# Nanobody mutants against a DUF1857 family protein

Target, a DUF1857 family protein from Streptomycetaceae: MQINVTEPVNDPSRPGQYVVTRAELWAGLLSKAEYAVPFVAGMTDCTVLERRPDGLVREVVVRGERIREDVVFQEGRRVSFHRQDARATWVIHNEIGEDEAGGLTLTFASEVEFHGPAADAGHDDEAVARMRAGTRQVVRNTLDVIRERVAARIAESEPEPVR

Starting nanobody, numbered sequentially: QVQLVESGGGLVQAGGSLRLSCAASGFTISTYNSAWYRQAPGKEREWVAAITPSRGTPRYADSVKGRFTISRDNAKNTVYLQMNSLKPEDTAVYYCNVFTLDPLGYLYDYWGQGTQVTVSA

A model of the two together, with the target as the first chain:
């Protein structure tokens, strides 16, 4: 099963909205890789087990299940999550890109290979359509968390108006 | 409140039939992959049958092909296992399982409590 969803990071039709930079988006994706609980419904723990210059190994708890993930960084461009268990192998990329107008984009690209008793699980067209729609909402939620953090950081650095 | 509740187990003579039911509450079962597993005393749990979401494509372990039928009733939010031509080697605790992926690829994975099936010679 393969799912690819791209969303714009900024909306040029909305004046007054803070413009998220590539560096800020990247810092947000790295923050999610180190501690994903604020970004992921049903996640109750996210612990880094090992750090490397180009990635990390973490263990997360999602709906009571403990899952080990190998995370790989391509600096300023992509964070990739690798998982494996008895029923499936997963690779999920969070990738920064640009549209034809040079506008910043975020893509979540997922590749899931089901195996064993689950071998046919991922080939249902309606299941794929639901997964794509859900993935779009997850990309949007991820961007919302990043925008809120950037806005809060800016508010802390601005002097208060004189009365 | 997610629940799977199995029923329909019991004691039956060889050659007989049983119908197992797995009633789901708190979620829509037709959006999940559904399966039956079984575990005999002193053995590992083994897969018996599966049915895909939406399309409802069935699959079976070789040991039960032609004798067992998995089906789903979406209006009752229930998965069934019709077991015909039962043999003593079908004696086990039968478990209902459902799973699906969330949009980040993490599993929703639920198991029933199990129902005993005993097939006497």

All structures and binding effects here are computed predictions, not measurements.

## Mutant 1

Q: Nanobody Phe99 touches target Ala118, Leu101 meets Trp90, Val112, Phe114 and Met131, and Leu104 meets Val40, Phe108 and Val138. Is F99V/L101F/L104I predicted to improve on the starting baseline?

A: No, it is a large step backward. No reliable binding mode emerges. All three side chains stay hydrophobic, so shape probably matters.

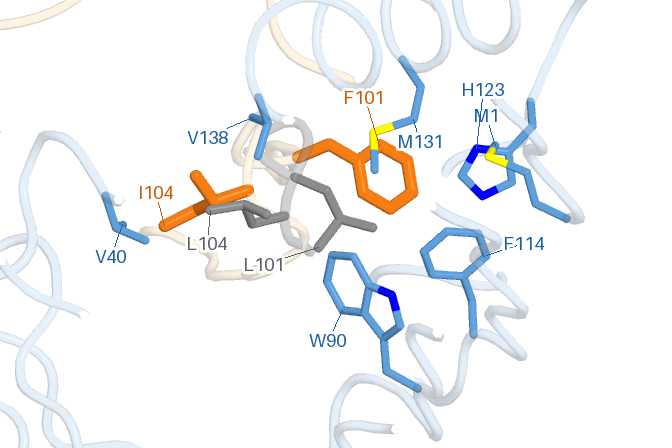
L101F/L104I near target Val40, Trp90 and Phe114, with old side chains gray, new ones orange and target residues blue. Each close-up shows one of several predicted models, with close polar atoms joined by dashes; the discussion ignores those that don't recur across predictions.

## Mutant 2

Q: Nanobody Ala50 grazes target Pro117, Pro53 rests on Asp124, and Asp109 pairs with Arg87. Is A50S/P53G/D109E a predicted improvement?

A: Yes, and it becomes the baseline. Ser50 hydrogen-bonds to the Pro117 backbone, and Glu109 keeps the salt bridge despite nearing target Glu65. Gly53 makes little contact but may let CDR2 settle, since nanobody Ser54 gains a hydrogen bond to Asp124.

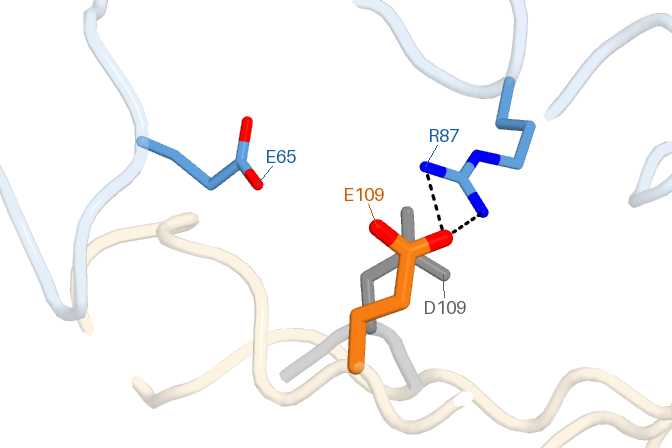
D109E beside target Glu65 and Arg87.

## Mutant 3

Q: Nanobody Ser30 skims target Arg130. Tyr106 sits among Val40, Met43, Val60, Val62, Ile67 and Arg83, hydrogen-bonding to Arg58 and Glu69. Is S30P/Y106F worth synthesizing for tighter binding?

A: No, it is predicted to bind worse. Pro30 stays peripheral, while Phe106 loses the hydrogen bonds and keeps only Val62, Ile67 and Arg83. The missing hydroxyl likely anchors the ring in this pocket.

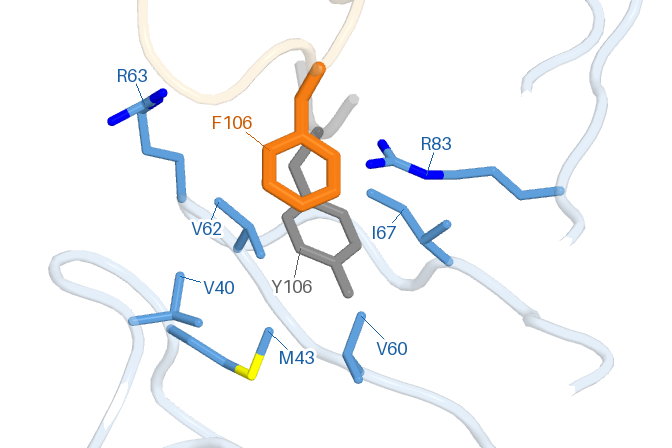
Y106F among target Val62, Ile67 and Arg83.

## Mutant 4

Q: Nanobody Arg59 pairs with target Asp120, Leu104 touches Val40, Phe108 and Val138, and the Gly105 backbone hydrogen-bonds to Arg83. Tighter or looser after R59I/L104F/G105P?

A: Much looser, by prediction, with no dependable docking. Isoleucine cannot form the salt bridge, and proline restricts the backbone and lacks an amide hydrogen. Either could contribute.

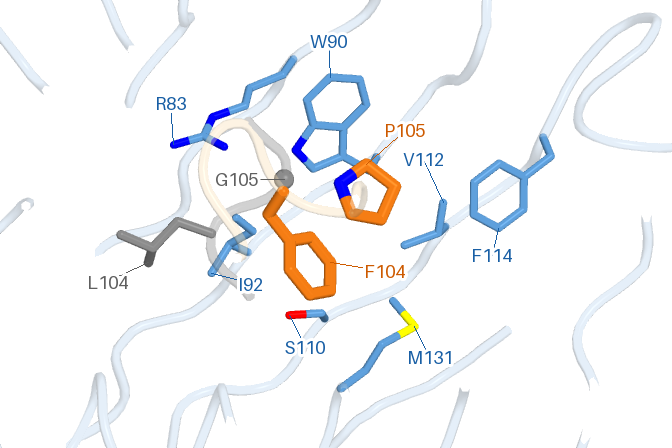
L104F/G105P near target Arg83, Trp90 and Ile92.

## Mutant 5

Q: Nanobody Asn97 brushes target Arg87, while Leu104 lies against Val40 and Gly105 bonds to Arg83. True or false: N97Y/L104F/G105R strengthens predicted binding.

A: False; it weakens. Tyr97 reaches Pro117 and Ala118, Phe104 adds Ala41, and Arg105 meets Trp90, Ile92 and Met131. However, the nanobody shifts and Ser50 loses its hydrogen bond. The combined bulk may displace it, and Arg105 brings charge into hydrophobic surroundings.

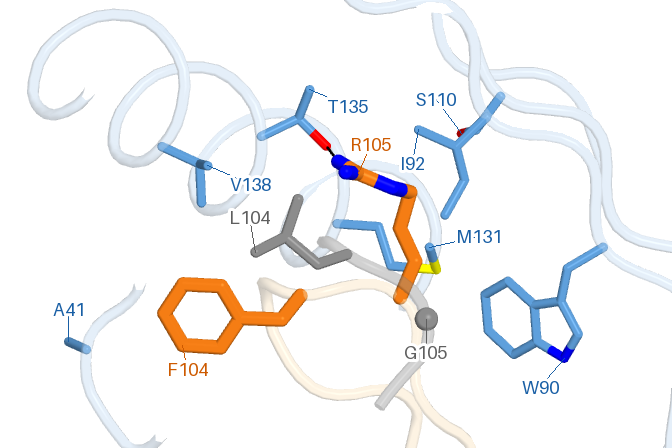
L104F/G105R near target Ala41, Trp90, Ile92 and Met131.

## Mutant 6

Q: Nanobody Ser50 bonds to target Pro117, Phe99 touches Arg87 and Ala118, and Leu104 touches Val40, Phe108 and Val138. Would you expect S50I/F99W/L104N to improve on the baseline?

A: Yes, it is a predicted improvement and is carried forward. Ile50 trades the hydrogen bond for nonpolar contact with Pro117, and Trp99 additionally reaches Phe114. Asn104 gives up Phe108 but makes a backbone hydrogen bond to Arg83. Fuller packing may help, though no mutation is isolated.

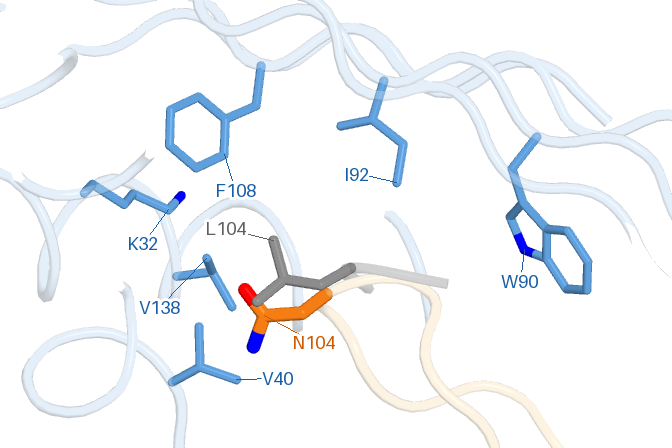
L104N near target Val40, Phe108 and Val138.

## Mutant 7

Q: Nanobody Gly105 makes backbone hydrogen bonds to target Arg83 and Trp90, and Tyr108 leans on Arg63. Does G105L/Y108I improve predicted binding?

A: Yes, and both mutations join the baseline. Leu105 keeps those bonds and adds contact with Ile92, while Ile108 still meets Arg63. Leucine plausibly fills hydrophobic space that glycine leaves empty.

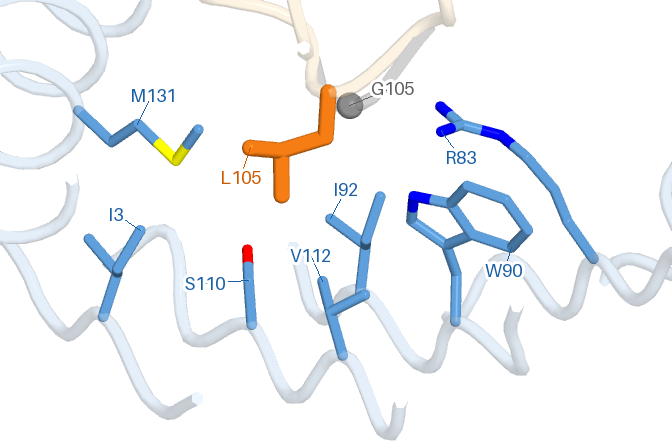
G105L near target Arg83, Trp90 and Ile92.

## Mutant 8

Q: Nanobody Thr100 grazes target Met131, Leu101 touches Trp90, Val112 and Met131, and Tyr106 fills its pocket, bonding to Glu69 and Arg83. Is T100Y/L101Y/Y106E worth making?

A: No, predicted binding is far worse. Tyr100 finds no lasting contact, and Tyr101 bonds to Asp85 but leaves Val112 and Met131. Glu106 forms a salt bridge with Arg83, which probably cannot replace the ring's packing.

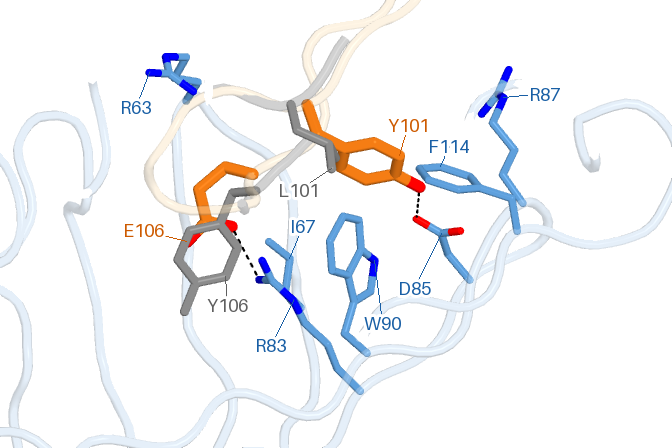
L101Y/Y106E near target Arg83, Asp85 and Trp90.

## Mutant 9

Q: Nanobody Asn104 touches target Val40 and Val138, and both it and Tyr106 bond to Arg83. Tighter or looser after N104P/Y106K?

A: Far looser in the model. Pro104 loses its backbone bond and moves toward the helix carrying Met131 and Thr135. Lys106 pairs with Glu65 but approaches positively charged Arg63. Vacating much of the tyrosine pocket is a likely cost.

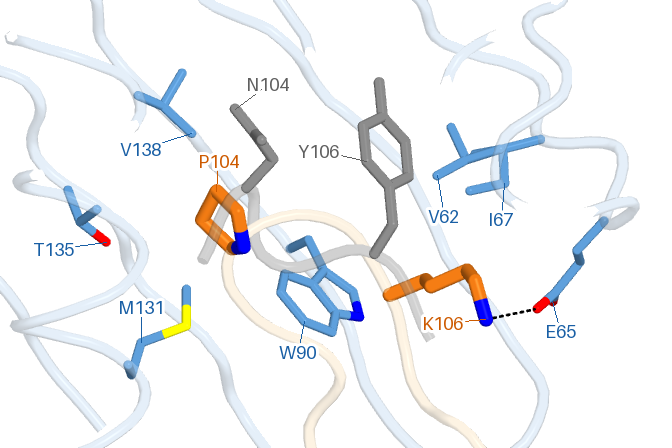
N104P/Y106K near target Glu65, Met131 and Thr135.

## Mutant 10

Q: Nanobody Thr31 touches target Arg130, Pro103 touches Gly134, and Asn104 meets Val40, Val138 and Arg83. True or false: T31I/P103V/N104D strengthens binding.

A: False; predicted binding is essentially unchanged, and the baseline stays. Ile31 and Asp104 preserve their predecessors' contacts, and Val103 adds Val138. These positions seem to tolerate replacements of similar size.

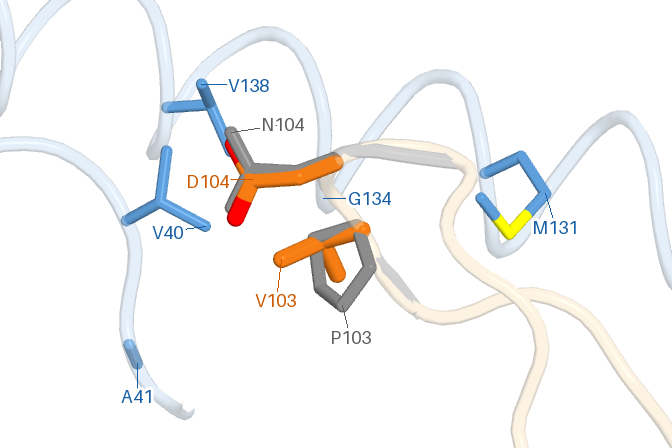
P103V/N104D near target Val40, Gly134 and Val138.

## Mutant 11

Q: Nanobody Ser54 hydrogen-bonds to target Asp124 and Glu126, Asp102 pairs with Arg63, and Ile108 rests on that arginine. Is S54R/D102N/I108K predicted to beat the baseline?

A: No, it falls far behind, with no credible complex. Removing a negative charge and adding a positive one near Arg63 may turn attraction into repulsion. Arg54 may also be too long for serine's place.

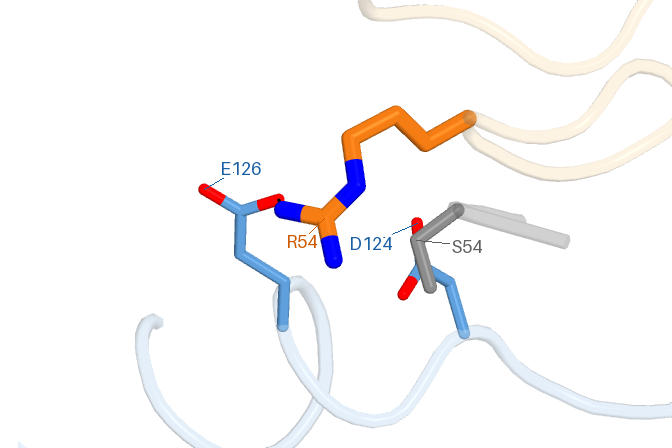
S54R beside target Asp124 and Glu126.

## Mutant 12

Q: Nanobody Ser54 bonds to target Asp124 and Glu126, Tyr106 to Glu69 and Arg83, and Leu107 to Arg63 through its backbone. Is S54H/Y106W/L107T an improvement?

A: No, it is a large predicted setback. His54 keeps bonds to both acidic residues, but Thr107 trades Arg63 for Asp85. Trp106 retains much of the packing without tyrosine's hydrogen bonds, suggesting that an aromatic ring alone is insufficient.

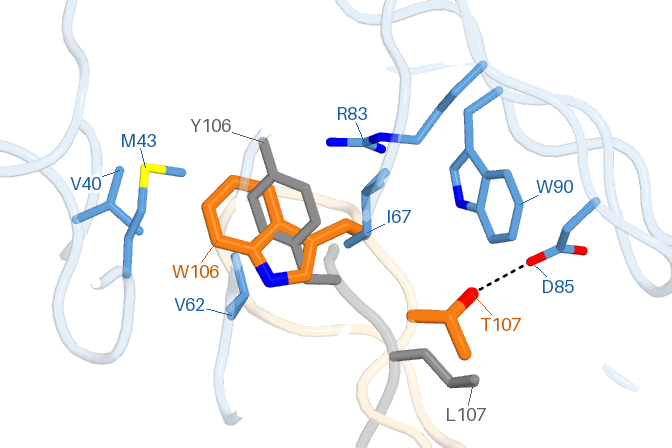
Y106W/L107T near target Val62, Arg83 and Asp85.

## Mutant 13

Q: Nanobody Asn33 skims target Ala121, Pro103 lies against Gly134, and Tyr106 occupies the pocket by Val62. Is N33D/P103Y/Y106D worth synthesizing?

A: No, it is expected to bind far worse, and no convincing placement emerges. Asp106 is probably too short and charged for the pocket, and Tyr103 may crowd the target helix.

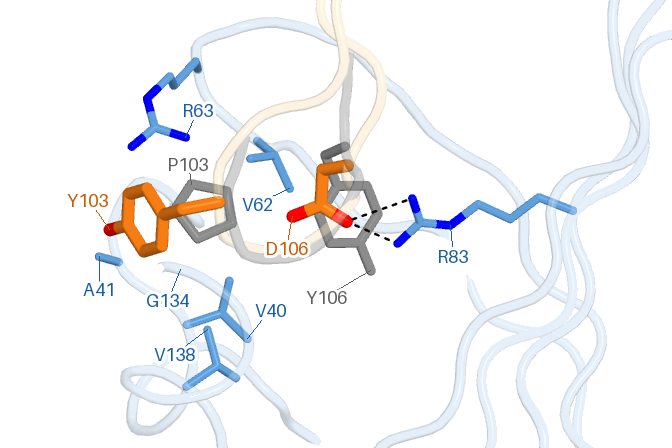
P103Y/Y106D near target Val62, Arg83 and Gly134.

## Mutant 14

Q: Nanobody Leu105 touches target Ile92, and Tyr106 spans the pocket from Val40 to Glu69. Tighter or looser after L105M/Y106V?

A: Much looser, as modelled. Met105 keeps its backbone bonds and adds Ile3, Ser110 and Met131, whereas Val106 retains only Val62 and Ile67. Losing tyrosine probably outweighs anything methionine offers.

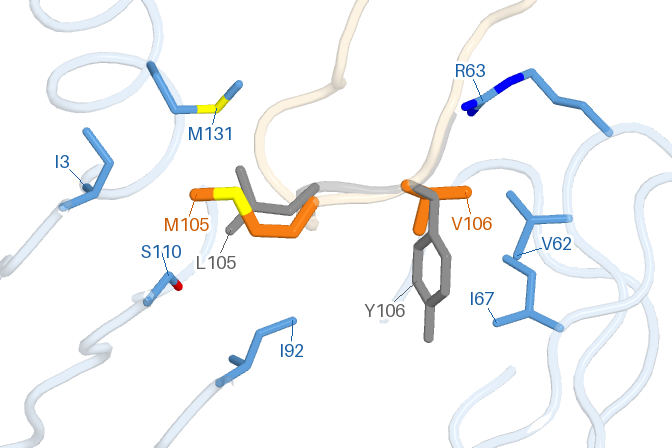
L105M/Y106V near target Val62, Ile67, Ile92 and Met131.

## Mutant 15

Q: Nanobody Gly53 grazes target Asp124, Arg59 pairs with Asp120, and Leu107 touches Arg87 and bonds to Arg63. True or false: G53Y/R59Y/L107E strengthens binding.

A: False; predicted binding is far weaker. Tyr53 reaches Ala127 and Met131, and Glu107 pairs with Arg63, but Tyr59 loses the salt bridge. The nanobody shifts and Ser54 loses its Glu126 bond, suggesting that CDR2 is dislodged.

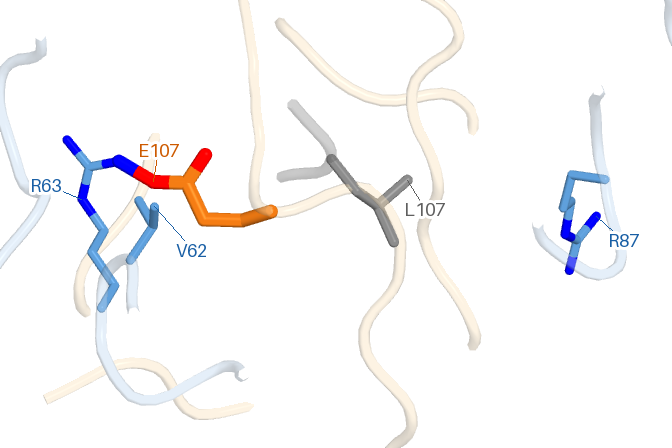
L107E near target Val62, Arg63 and Arg87.

## The best design

Mutant 7 is predicted to bind far better than the start. Relative to that sequence, it carries A50I/P53G/F99W/L104N/G105L/Y108I/D109E.

Final nanobody: QVQLVESGGGLVQAGGSLRLSCAASGFTISTYNSAWYRQAPGKEREWVAIITGSRGTPRYADSVKGRFTISRDNAKNTVYLQMNSLKPEDTAVYYCNVWTLDPNLYLIEYWGQGTQVTVSA

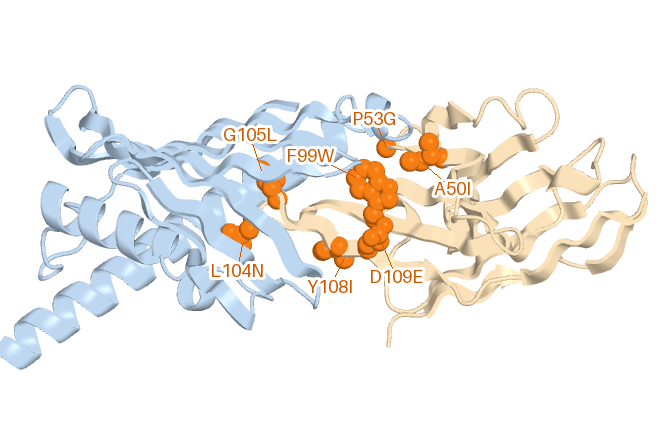
The final complex, with the target pale blue, the nanobody pale orange and side chains that differ from the start as orange spheres.

## What this target wants

The predictions favor a CDR3 anchored by Tyr106, whose ring fills a largely hydrophobic pocket and whose hydroxyl suits target Glu69 and Arg83. Every mutant replacing it fares worse, although each also carries other mutations. Nearby, they favor tryptophan at nanobody position 99, leucine at 101, 105 and 107, modest side chains at 103 and 104, and acidic residues at 102 and 109 facing target Arg63 and Arg87.

In CDR2, they favor Ile50 against target Pro117, a small residue at 53, Ser54 bonding to Asp124 and Glu126, and Arg59 paired with Asp120.

They disfavor combinations that put proline at nanobody position 104 or 105, add positive charge near target Arg63, or gain contacts through bulk while displacing the nanobody.